# Designing a minibinder against a PIN domain nuclease

The binder covers a patch of helices and loops on a PIN domain nuclease from Alphaproteobacteria. Hydrophobic side chains line much of this surface, with charged ones around them.

Target sequence: MAYLLDTNAILFGLIMPDKIKPSIRALIRDPANRVCASVASIYEINFKVALGKLWLPVDFDITAHLVQADTELLSINPFHAAAASRLPLINRDPWDRLIAAQALNERLTLISSDKAIQALGVKTLW

Starting binder, 89 residues: MVRLRRPRNYEDLREYFIEFAEEALEELEEGEEESSEELLELRASLYFFIEELAKYNPEYKGEVANMPFSKESIKRQLKKVLDIVRENQ

In silico complex, binder last:
């Protein structure tokens, strides 16, 4: 099975792995499953740090942590970018829209607790 | 605003945390209920600050991961760590 982590799921995994529902942790840790993260989430995390909304140690490398966790990094291609513009306008967060478009295009189940991203019509688990 | 500043030592890290915590408490005490995303960002920041502070003094270790995502629990933890930082000065 193939899964995509949203930005908040990545943060949960970093700070509260024991608070992730056991069934979801089992999916993420099963080597038979493909677990992905978008470069949009890497950008969003780093941008929140630059804005002062999130504090991370200066030498913290979110990309390296994801790779060390065997998480596949998904690039954004022009099709993802275009598809994001056609999603329902009920959610206007550009990162959520890009991540949802990637999940739909790549046929990934999105791991997300965020109701606003669920409103975009992508298959979600939490 | 606490941004990409490199603490060079314990005193720098304490200063950065005090600045972060005072701003966060001001917003939480004066504002309406924060969104769940905003609360997660504050809690993540607090988690990473505590992890860095604990490298210098284990007294900073707390069970942040077991606290509910509520405005009240985040405020309480901010005040607790702030007291430790100011006392351990």
């Amino acid at each position: 099975m193939a899964y995509l982590l949203d930005t908040n799921a990545i943060l949960f995994g970093l700070i509260m792995p024991d608070k992730i529902k056991p069934s979801i942790r089992a999916l993420i840790r099963d080597p038979a499953n493909r677990v992905c993260a978008s470069v949009a989430s890497i950008y969003e995390i780093n941008f929140k740090v630059a804005l002062g909304k999130l504090w991370l140690p200066v030498d913290f490398d979110i990309t390296a942590h994801l790779v060390q966790a065997d998480t596949e990094l998904l690039s954004i291609n022009p099709f993802h970018a275009a598809a994001a513009s056609r999603l329902p306008l009920i959610n206007r967060d550009p990162w959520d829209r890009l991540i949802a478009a990637q999940a739909l295009n790549e046929r990934l189940t999105l791991i997300s607790s965020d109701k606003a991203i669920q409103a975009l019509g992508v298959k979600t688990l939490w | 605003m606490v941004r990409l500043r490199r603490p060079r030592n314990y005193e720098d890290l304490r200063e950065y945390f005090i600045e972060f915590a005072e701003e966060a408490l001001e917003e939480l005490e004066e504002g309406e209920e924060e969104s769940s995303e905003e609360l997660l960002e504050l809690r993540a920041s607090l988690y990473f600050f505590i992890e860095e502070l604990a490298k210098y003094n284990p007294e900073y270790k707390g069970e942040v991961a077991n606290m509910p995502f509520s405005k009240e629990s985040i405020k309480r933890q901010l005040k607790k760590v702030l007291d430790i930082v100011r006392e351990n000065q």

All structures and binding effects here are computed estimates that only experiments could confirm. Swaps are always in the binder, and the residues they touch belong to the target. Each mutant is built on, and compared with, the working design, the best one so far.

## Helix 2 and the target's W55 and I15

Q: Binder F49 rests on target W55, and E52 on W55 and P57. With F to Y at position 49 and E to F at position 52, would the predicted hold be firmer?

A: No, far less firm. Both new rings keep those contacts, but binder F48 loses I15. The added bulk may shift the helix.

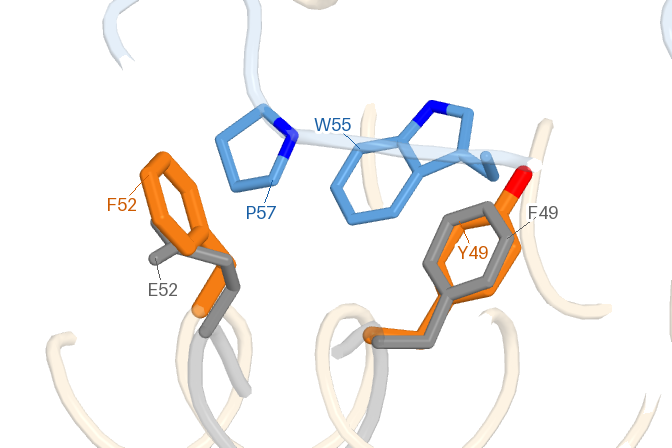
F to Y at position 49 and E to F at position 52 beside target W55 and P57, with old side chains gray, new ones orange and the target blue. In every panel, a dashed line is a polar contact in that particular model; the text counts only contacts that most of the models share.

Q: Binder A44 touches target I15, while F48 reaches I15, W55, L56, P57 and F60. What is the predicted consequence of A to G at position 44 with F to L at position 48?

A: Greatly reduced binding. No reliable bound arrangement emerges. Glycine may loosen the helix, and leucine probably cannot fill the ring's space.

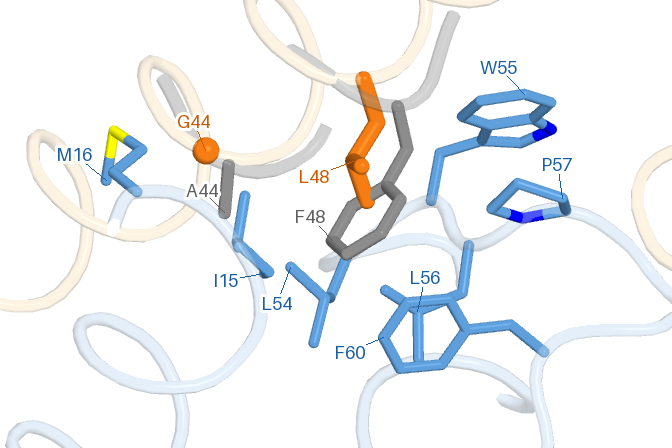
A to G at position 44 and F to L at position 48, with target I15, W55, P57 and F60.

Q: Suppose we introduce R to L at position 43, which grazes target I15 and M16, and E to K at position 52, on W55 and P57. What happens to predicted binding?

A: It stays put. L43 settles against I15 and M16, and K52 adds a salt bridge to D59. Binder L40 gains I15 as F48 loses it, so the changes may cancel.

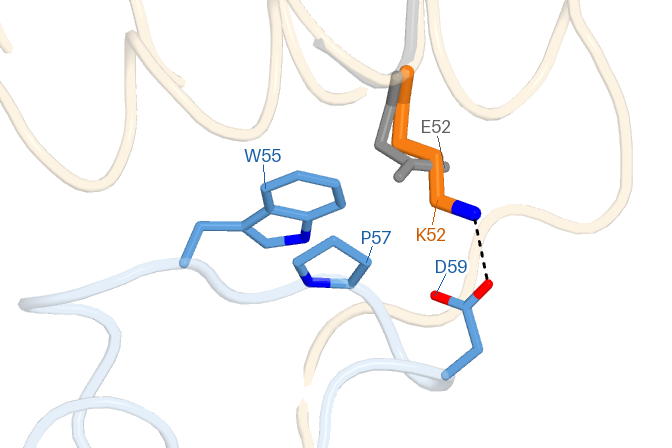
E to K at position 52, with target W55, P57 and D59.

## The loop at position 69 and the helix beside it

Q: Binder F49 touches target W55, and F69 touches F12 and M16. Where does F to V at position 49 with F to N at position 69 stand in predicted binding?

A: Behind the working design. V49 keeps W55 and binder Y16 joins it, but N69 has no lasting contact. Both swaps remove hydrophobic surface, a likely cost.

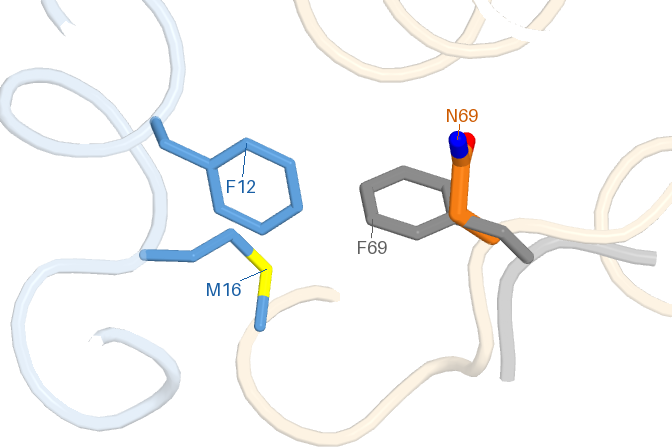
F to N at position 69, with target F12 and M16.

Q: Binder A44 sits on target I15, and F69 on F12 and M16. Is predicted binding impaired or preserved by A to L at position 44 with F to M at position 69?

A: Severely impaired. L44 meets L11 and M16 instead, M69 only brushes F12, binder L40 loses L11, and binder R43 nears the like-charged K19. Leucine may be too large here.

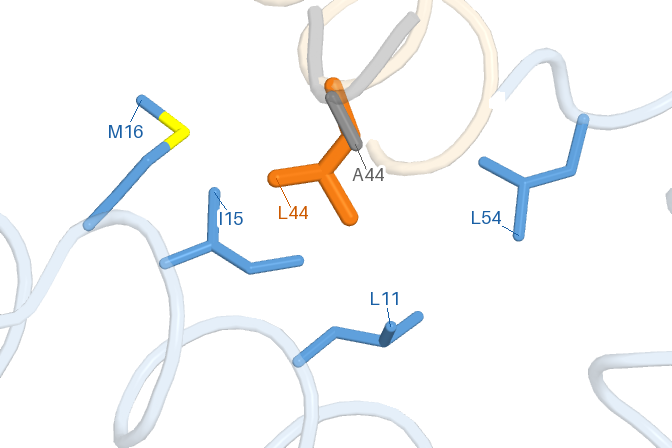
A to L at position 44, with target L11, I15 and M16.

Q: Take R to M at position 5, which has no stable contact, and F to W at position 69, on target F12 and M16. Would the predicted hold be firmer?

A: No, about as firm. M5 stays unengaged and W69 keeps both partners, suggesting room for a larger ring.

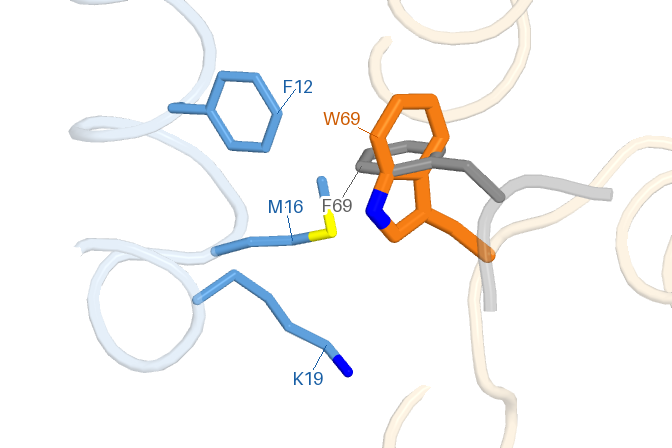
F to W at position 69, with target F12, M16 and K19.

## Along helix 2, from the target's K48 to P57

Q: Binder E41 lies against target K48 and forms a salt bridge with it, while A65 has no regular partner. What is predicted for E to Q at position 41 with A to V at position 65?

A: Essentially unaltered binding. Q41 still touches K48 without the bridge, and V65 stays free. Binder F69 loses F12, while binder R6 gains a bridge to D59 that may compensate.

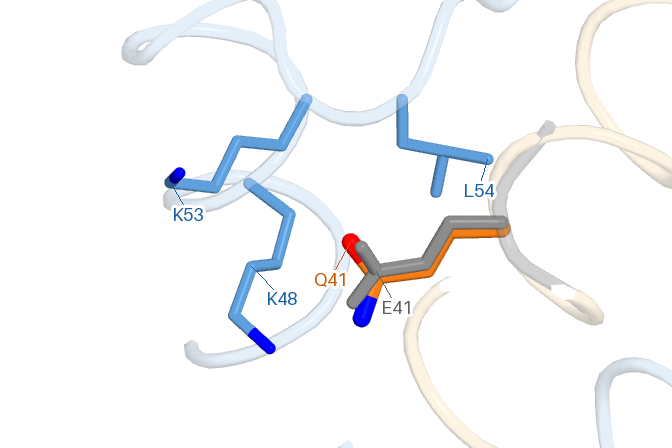
E to Q at position 41, with target K48, K53 and L54.

Q: Suppose we make Y to W at position 47, on target I15, and E to L at position 52, on W55 and P57. What happens to predicted binding?

A: It falls sharply. Both keep their partners, but binder L13 loses W55, F48 loses I15 and F69 loses F12. Either swap could be unseating the binder.

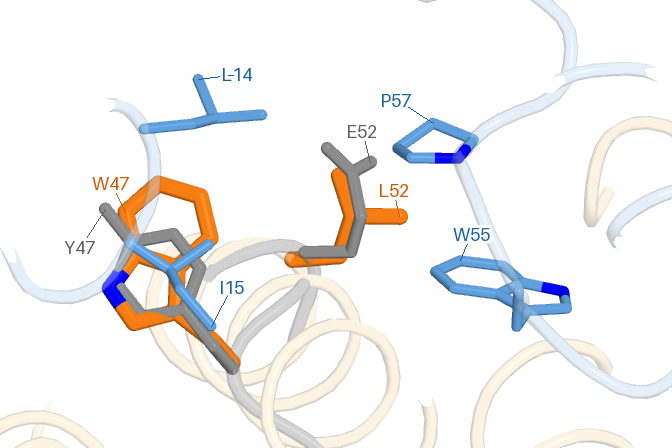
Y to W at position 47 and E to L at position 52, with target I15, W55 and P57.

Q: Binder R3 makes no consistent contact, and F49 rests on target W55. Where does R to H at position 3 with F to D at position 49 stand in predicted binding?

A: Far behind, with no dependable docking. The likelier cause is aspartate, which puts a charge where a ring met tryptophan.

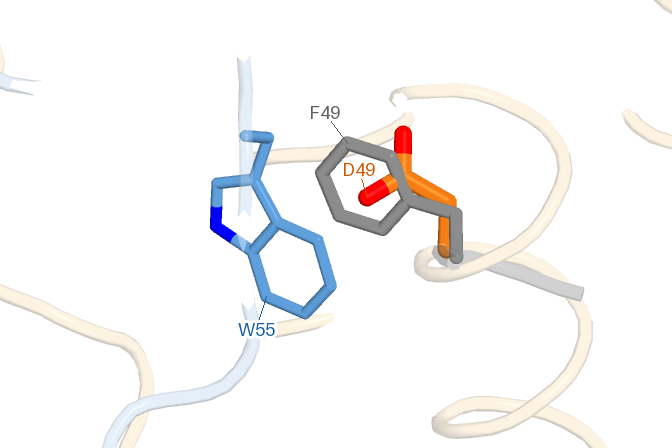
F to D at position 49, with target W55.

Q: Binder L13 touches target W55, and E41 pairs with K48. Is predicted binding impaired or preserved by L to F at position 13 with E to D at position 41?

A: Preserved. Both contacts survive, probably because each swap keeps the original chemistry.

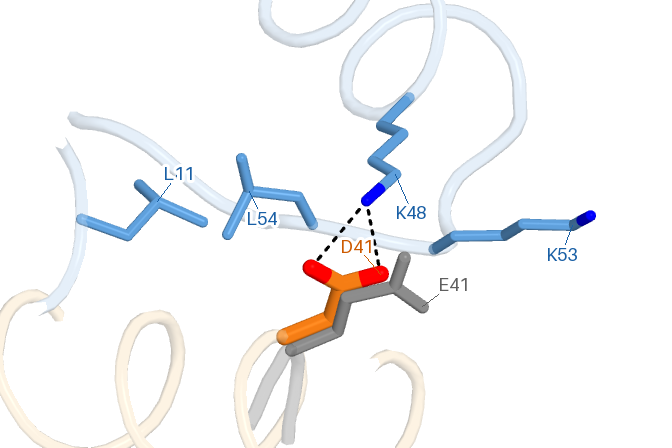
E to D at position 41, with target L11, K48, K53 and L54.

## The N-terminal loop and its neighbours at the interface

Q: Binder L4 touches target V49, and Y47 touches I15. With L to N at position 4 and Y to H at position 47, would the predicted hold be firmer?

A: Yes, firmer, and this mutant becomes the working design. Both keep their partners and binder F69 loses F12, so the contacts do not explain the gain. Neither swap can be credited alone.

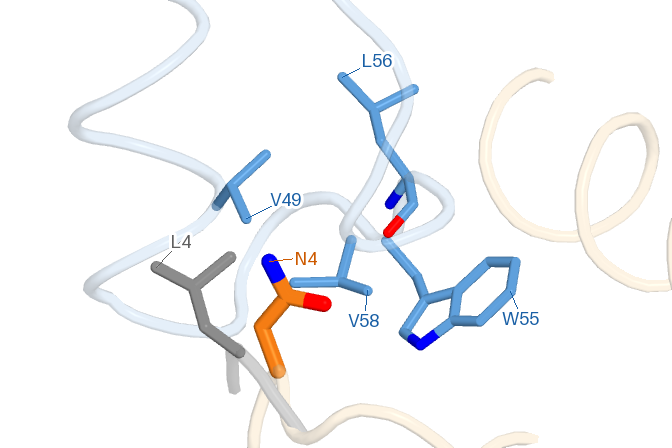
L to N at position 4, with target V49, W55, L56 and V58.

Q: Binder L40 touches target N8 and L11, while S45 lies against W55 and hydrogen-bonds to its backbone. What is predicted for L to I at position 40 with S to G at position 45?

A: Greatly reduced binding. I40 adds F12 and binder N4 bonds to the L56 backbone, but G45 hardly reaches W55 and binder L13 loses it. Losing serine's hydrogen bond is a plausible cause.

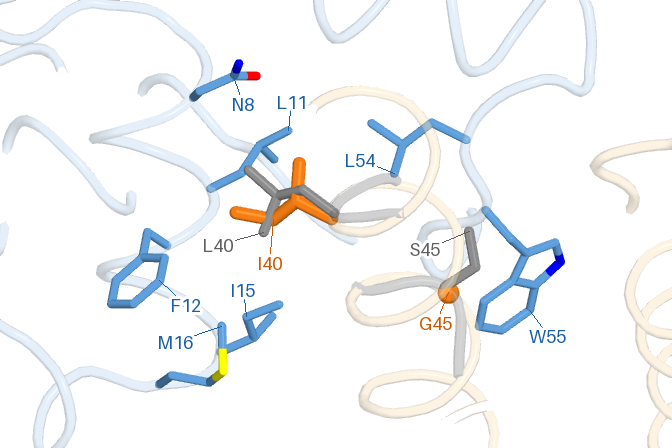
L to I at position 40 and S to G at position 45, with target N8, L11, F12 and W55.

Q: Suppose we introduce N to M at position 4, on target V49, and F to G at position 49, on W55. What happens to predicted binding?

A: It drops steeply. M4 disengages, G49 only skims W55, binder M1 loses L51, and F48 loses W55 and F60. Binder Y16, F17 and F20 now meet W55, suggesting that the interface rearranges around the missing ring.

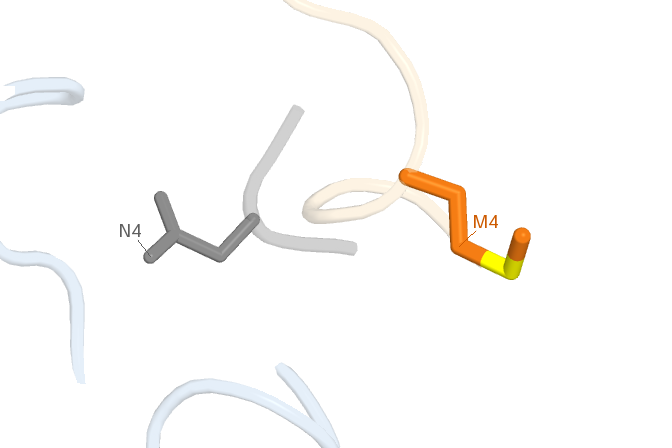
N to M at position 4, with the old binder overlaid on the new pose and no target residue near enough to draw.

## From the target's M16 to its charged patch

Q: Binder L13 touches target W55, and F69 touches M16. Where does L to M at position 13 with F to M at position 69 stand in predicted binding?

A: Level with the working design. Both contacts persist. Methionine's acceptance at 69 points to leucine at 44 as the earlier problem, though the background now differs.

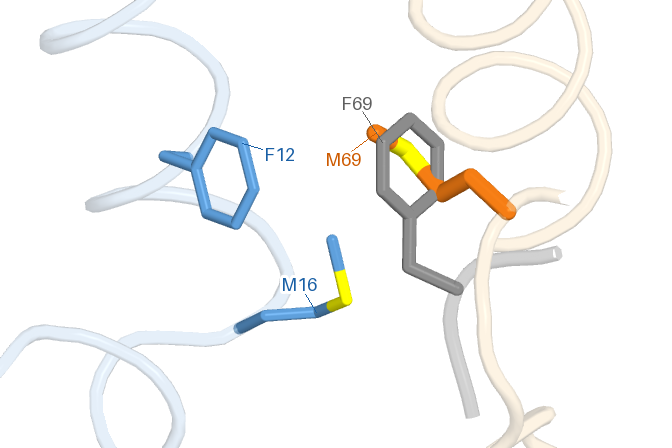
F to M at position 69, with target F12 and M16.

Q: Binder E37 bridges to target K48 near the like-charged E44, and G62 has no settled contact. Is predicted binding impaired or preserved by E to D at position 37 with G to E at position 62?

A: Preserved. D37 hydrogen-bonds to N8 instead, and E62 stays unengaged. Shedding the repulsion may offset the lost bridge.

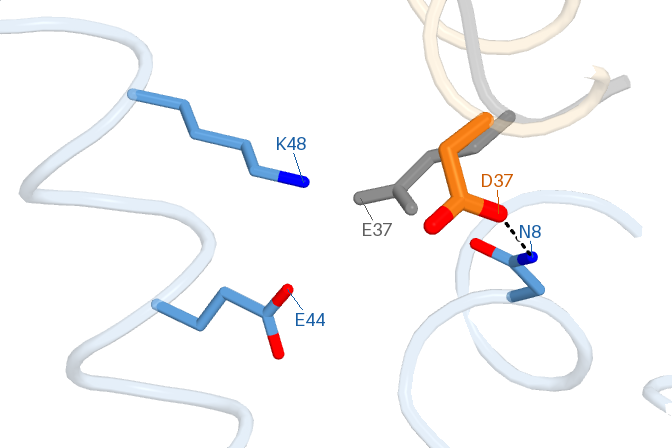
E to D at position 37, with target N8, E44 and K48.

Q: Binder E41 pairs with target K48, and F48 contacts L14, I15, W55, L56, P57 and F60. With E to Y at position 41 and F to H at position 48, would the predicted hold be firmer?

A: No, less firm. Y41 trades the bridge for contact with L11 and L54 and a hydrogen bond to E44. H48 loses L14, I15 and F60, while binder M1 loses L51 and R43 loses I15. A smaller, polar ring probably suits this hydrophobic site poorly.

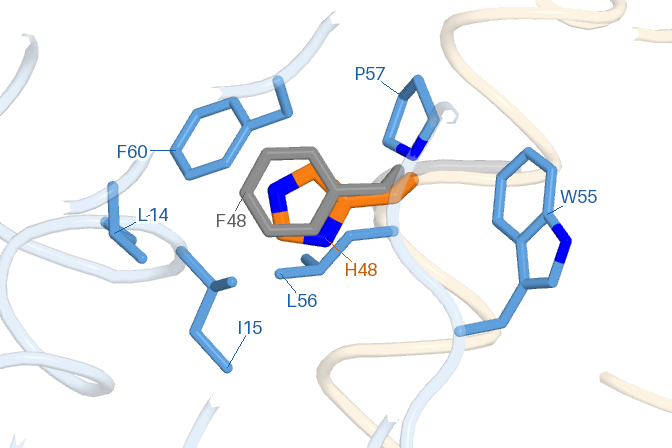
F to H at position 48, with target L14, I15, W55, L56, P57 and F60.

Q: Binder R43 lies on target I15 and M16, and E52 on W55 and P57. What is predicted for R to L at position 43 with E to Q at position 52?

A: Essentially unaltered binding. Both keep their partners, and binder F69 regains F12. Neither charge appears necessary.

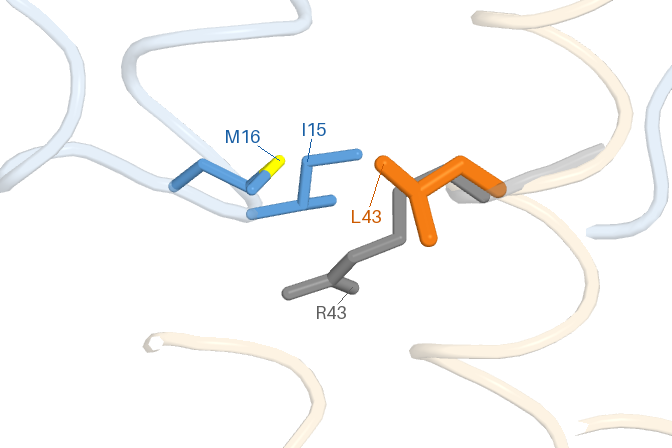
R to L at position 43, with target I15 and M16.

Q: Suppose we make Y to M at position 16, which lacks a steady partner, and R to I at position 43, on target I15 and M16. What happens to predicted binding?

A: It increases, and this mutant becomes the working design. Binder M16 reaches target W55, and I43 keeps only target M16. The binder's M67 backbone bonds to K19 and F69 regains F12, while M1 loses L51, R6 loses V58 and L13 loses W55. Flexible methionine may fit W55 well, but the two swaps cannot be separated.

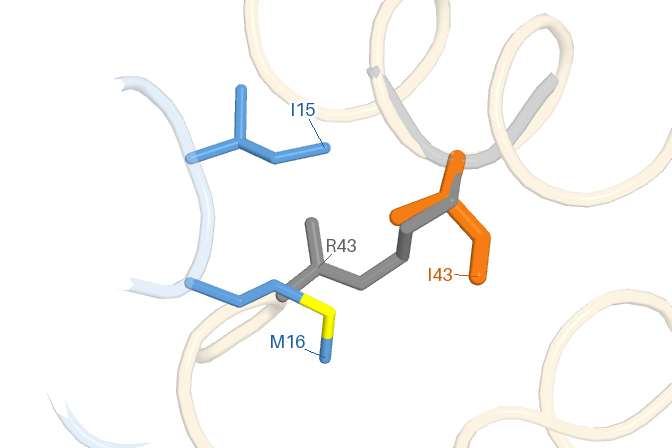
R to I at position 43, with target I15 and M16.

Q: Binder E37 and E41 both bridge to target K48, with E37 near the acidic E44 and D93. Where does E to S at position 37 with E to D at position 41 stand in predicted binding?

A: Level with the working design. S37 hydrogen-bonds to N8 and K48, D41 keeps its bridge, and binder M67 loses its bond to K19. This patch seems to accept several polar arrangements.

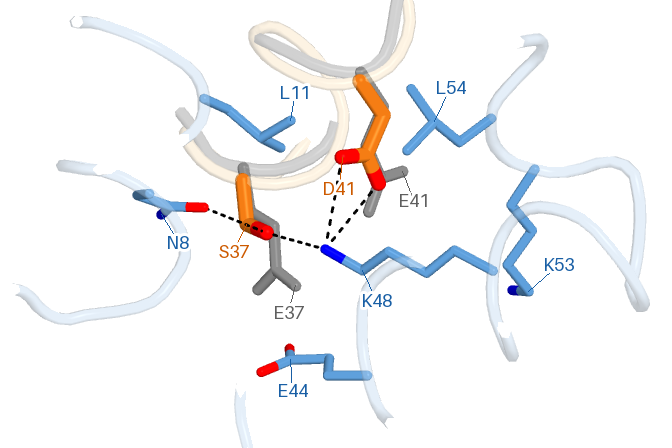
E to S at position 37 and E to D at position 41, with target N8, E44 and K48.

## The whole interface

The best design carries L to N at position 4, Y to M at position 16, R to I at position 43 and Y to H at position 47. It is predicted to bind better than the start, with a confidently modelled interface.

Final sequence: MVRNRRPRNYEDLREMFIEFAEEALEELEEGEEESSEELLELIASLHFFIEELAKYNPEYKGEVANMPFSKESIKRQLKKVLDIVRENQ

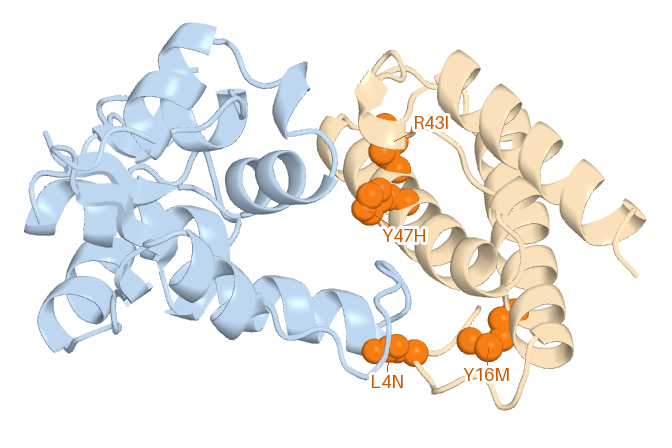
The final complex, with the target pale blue, the binder pale orange and the changed side chains as orange spheres.

The predictions favor a helix 2 fitted closely against target I15 and W55. Keep phenylalanine at binder positions 48 and 49, alanine at 44, and serine at 45 for its bond to the W55 backbone. Every mutant altering these fared worse, though always with a second swap present.

Around that core, they favor N4 paired with H47, and binder M16 paired with I43. Position 69 accepts phenylalanine, tryptophan or methionine, and positions 37 and 41 tolerate several acidic or neutral polar residues. Position 52 accepts long polar side chains regardless of charge. The predictions argue against glycine or buried charge in the core, extra bulk at 44 and, more tentatively, tryptophan at 47 or hydrophobic residues at 52.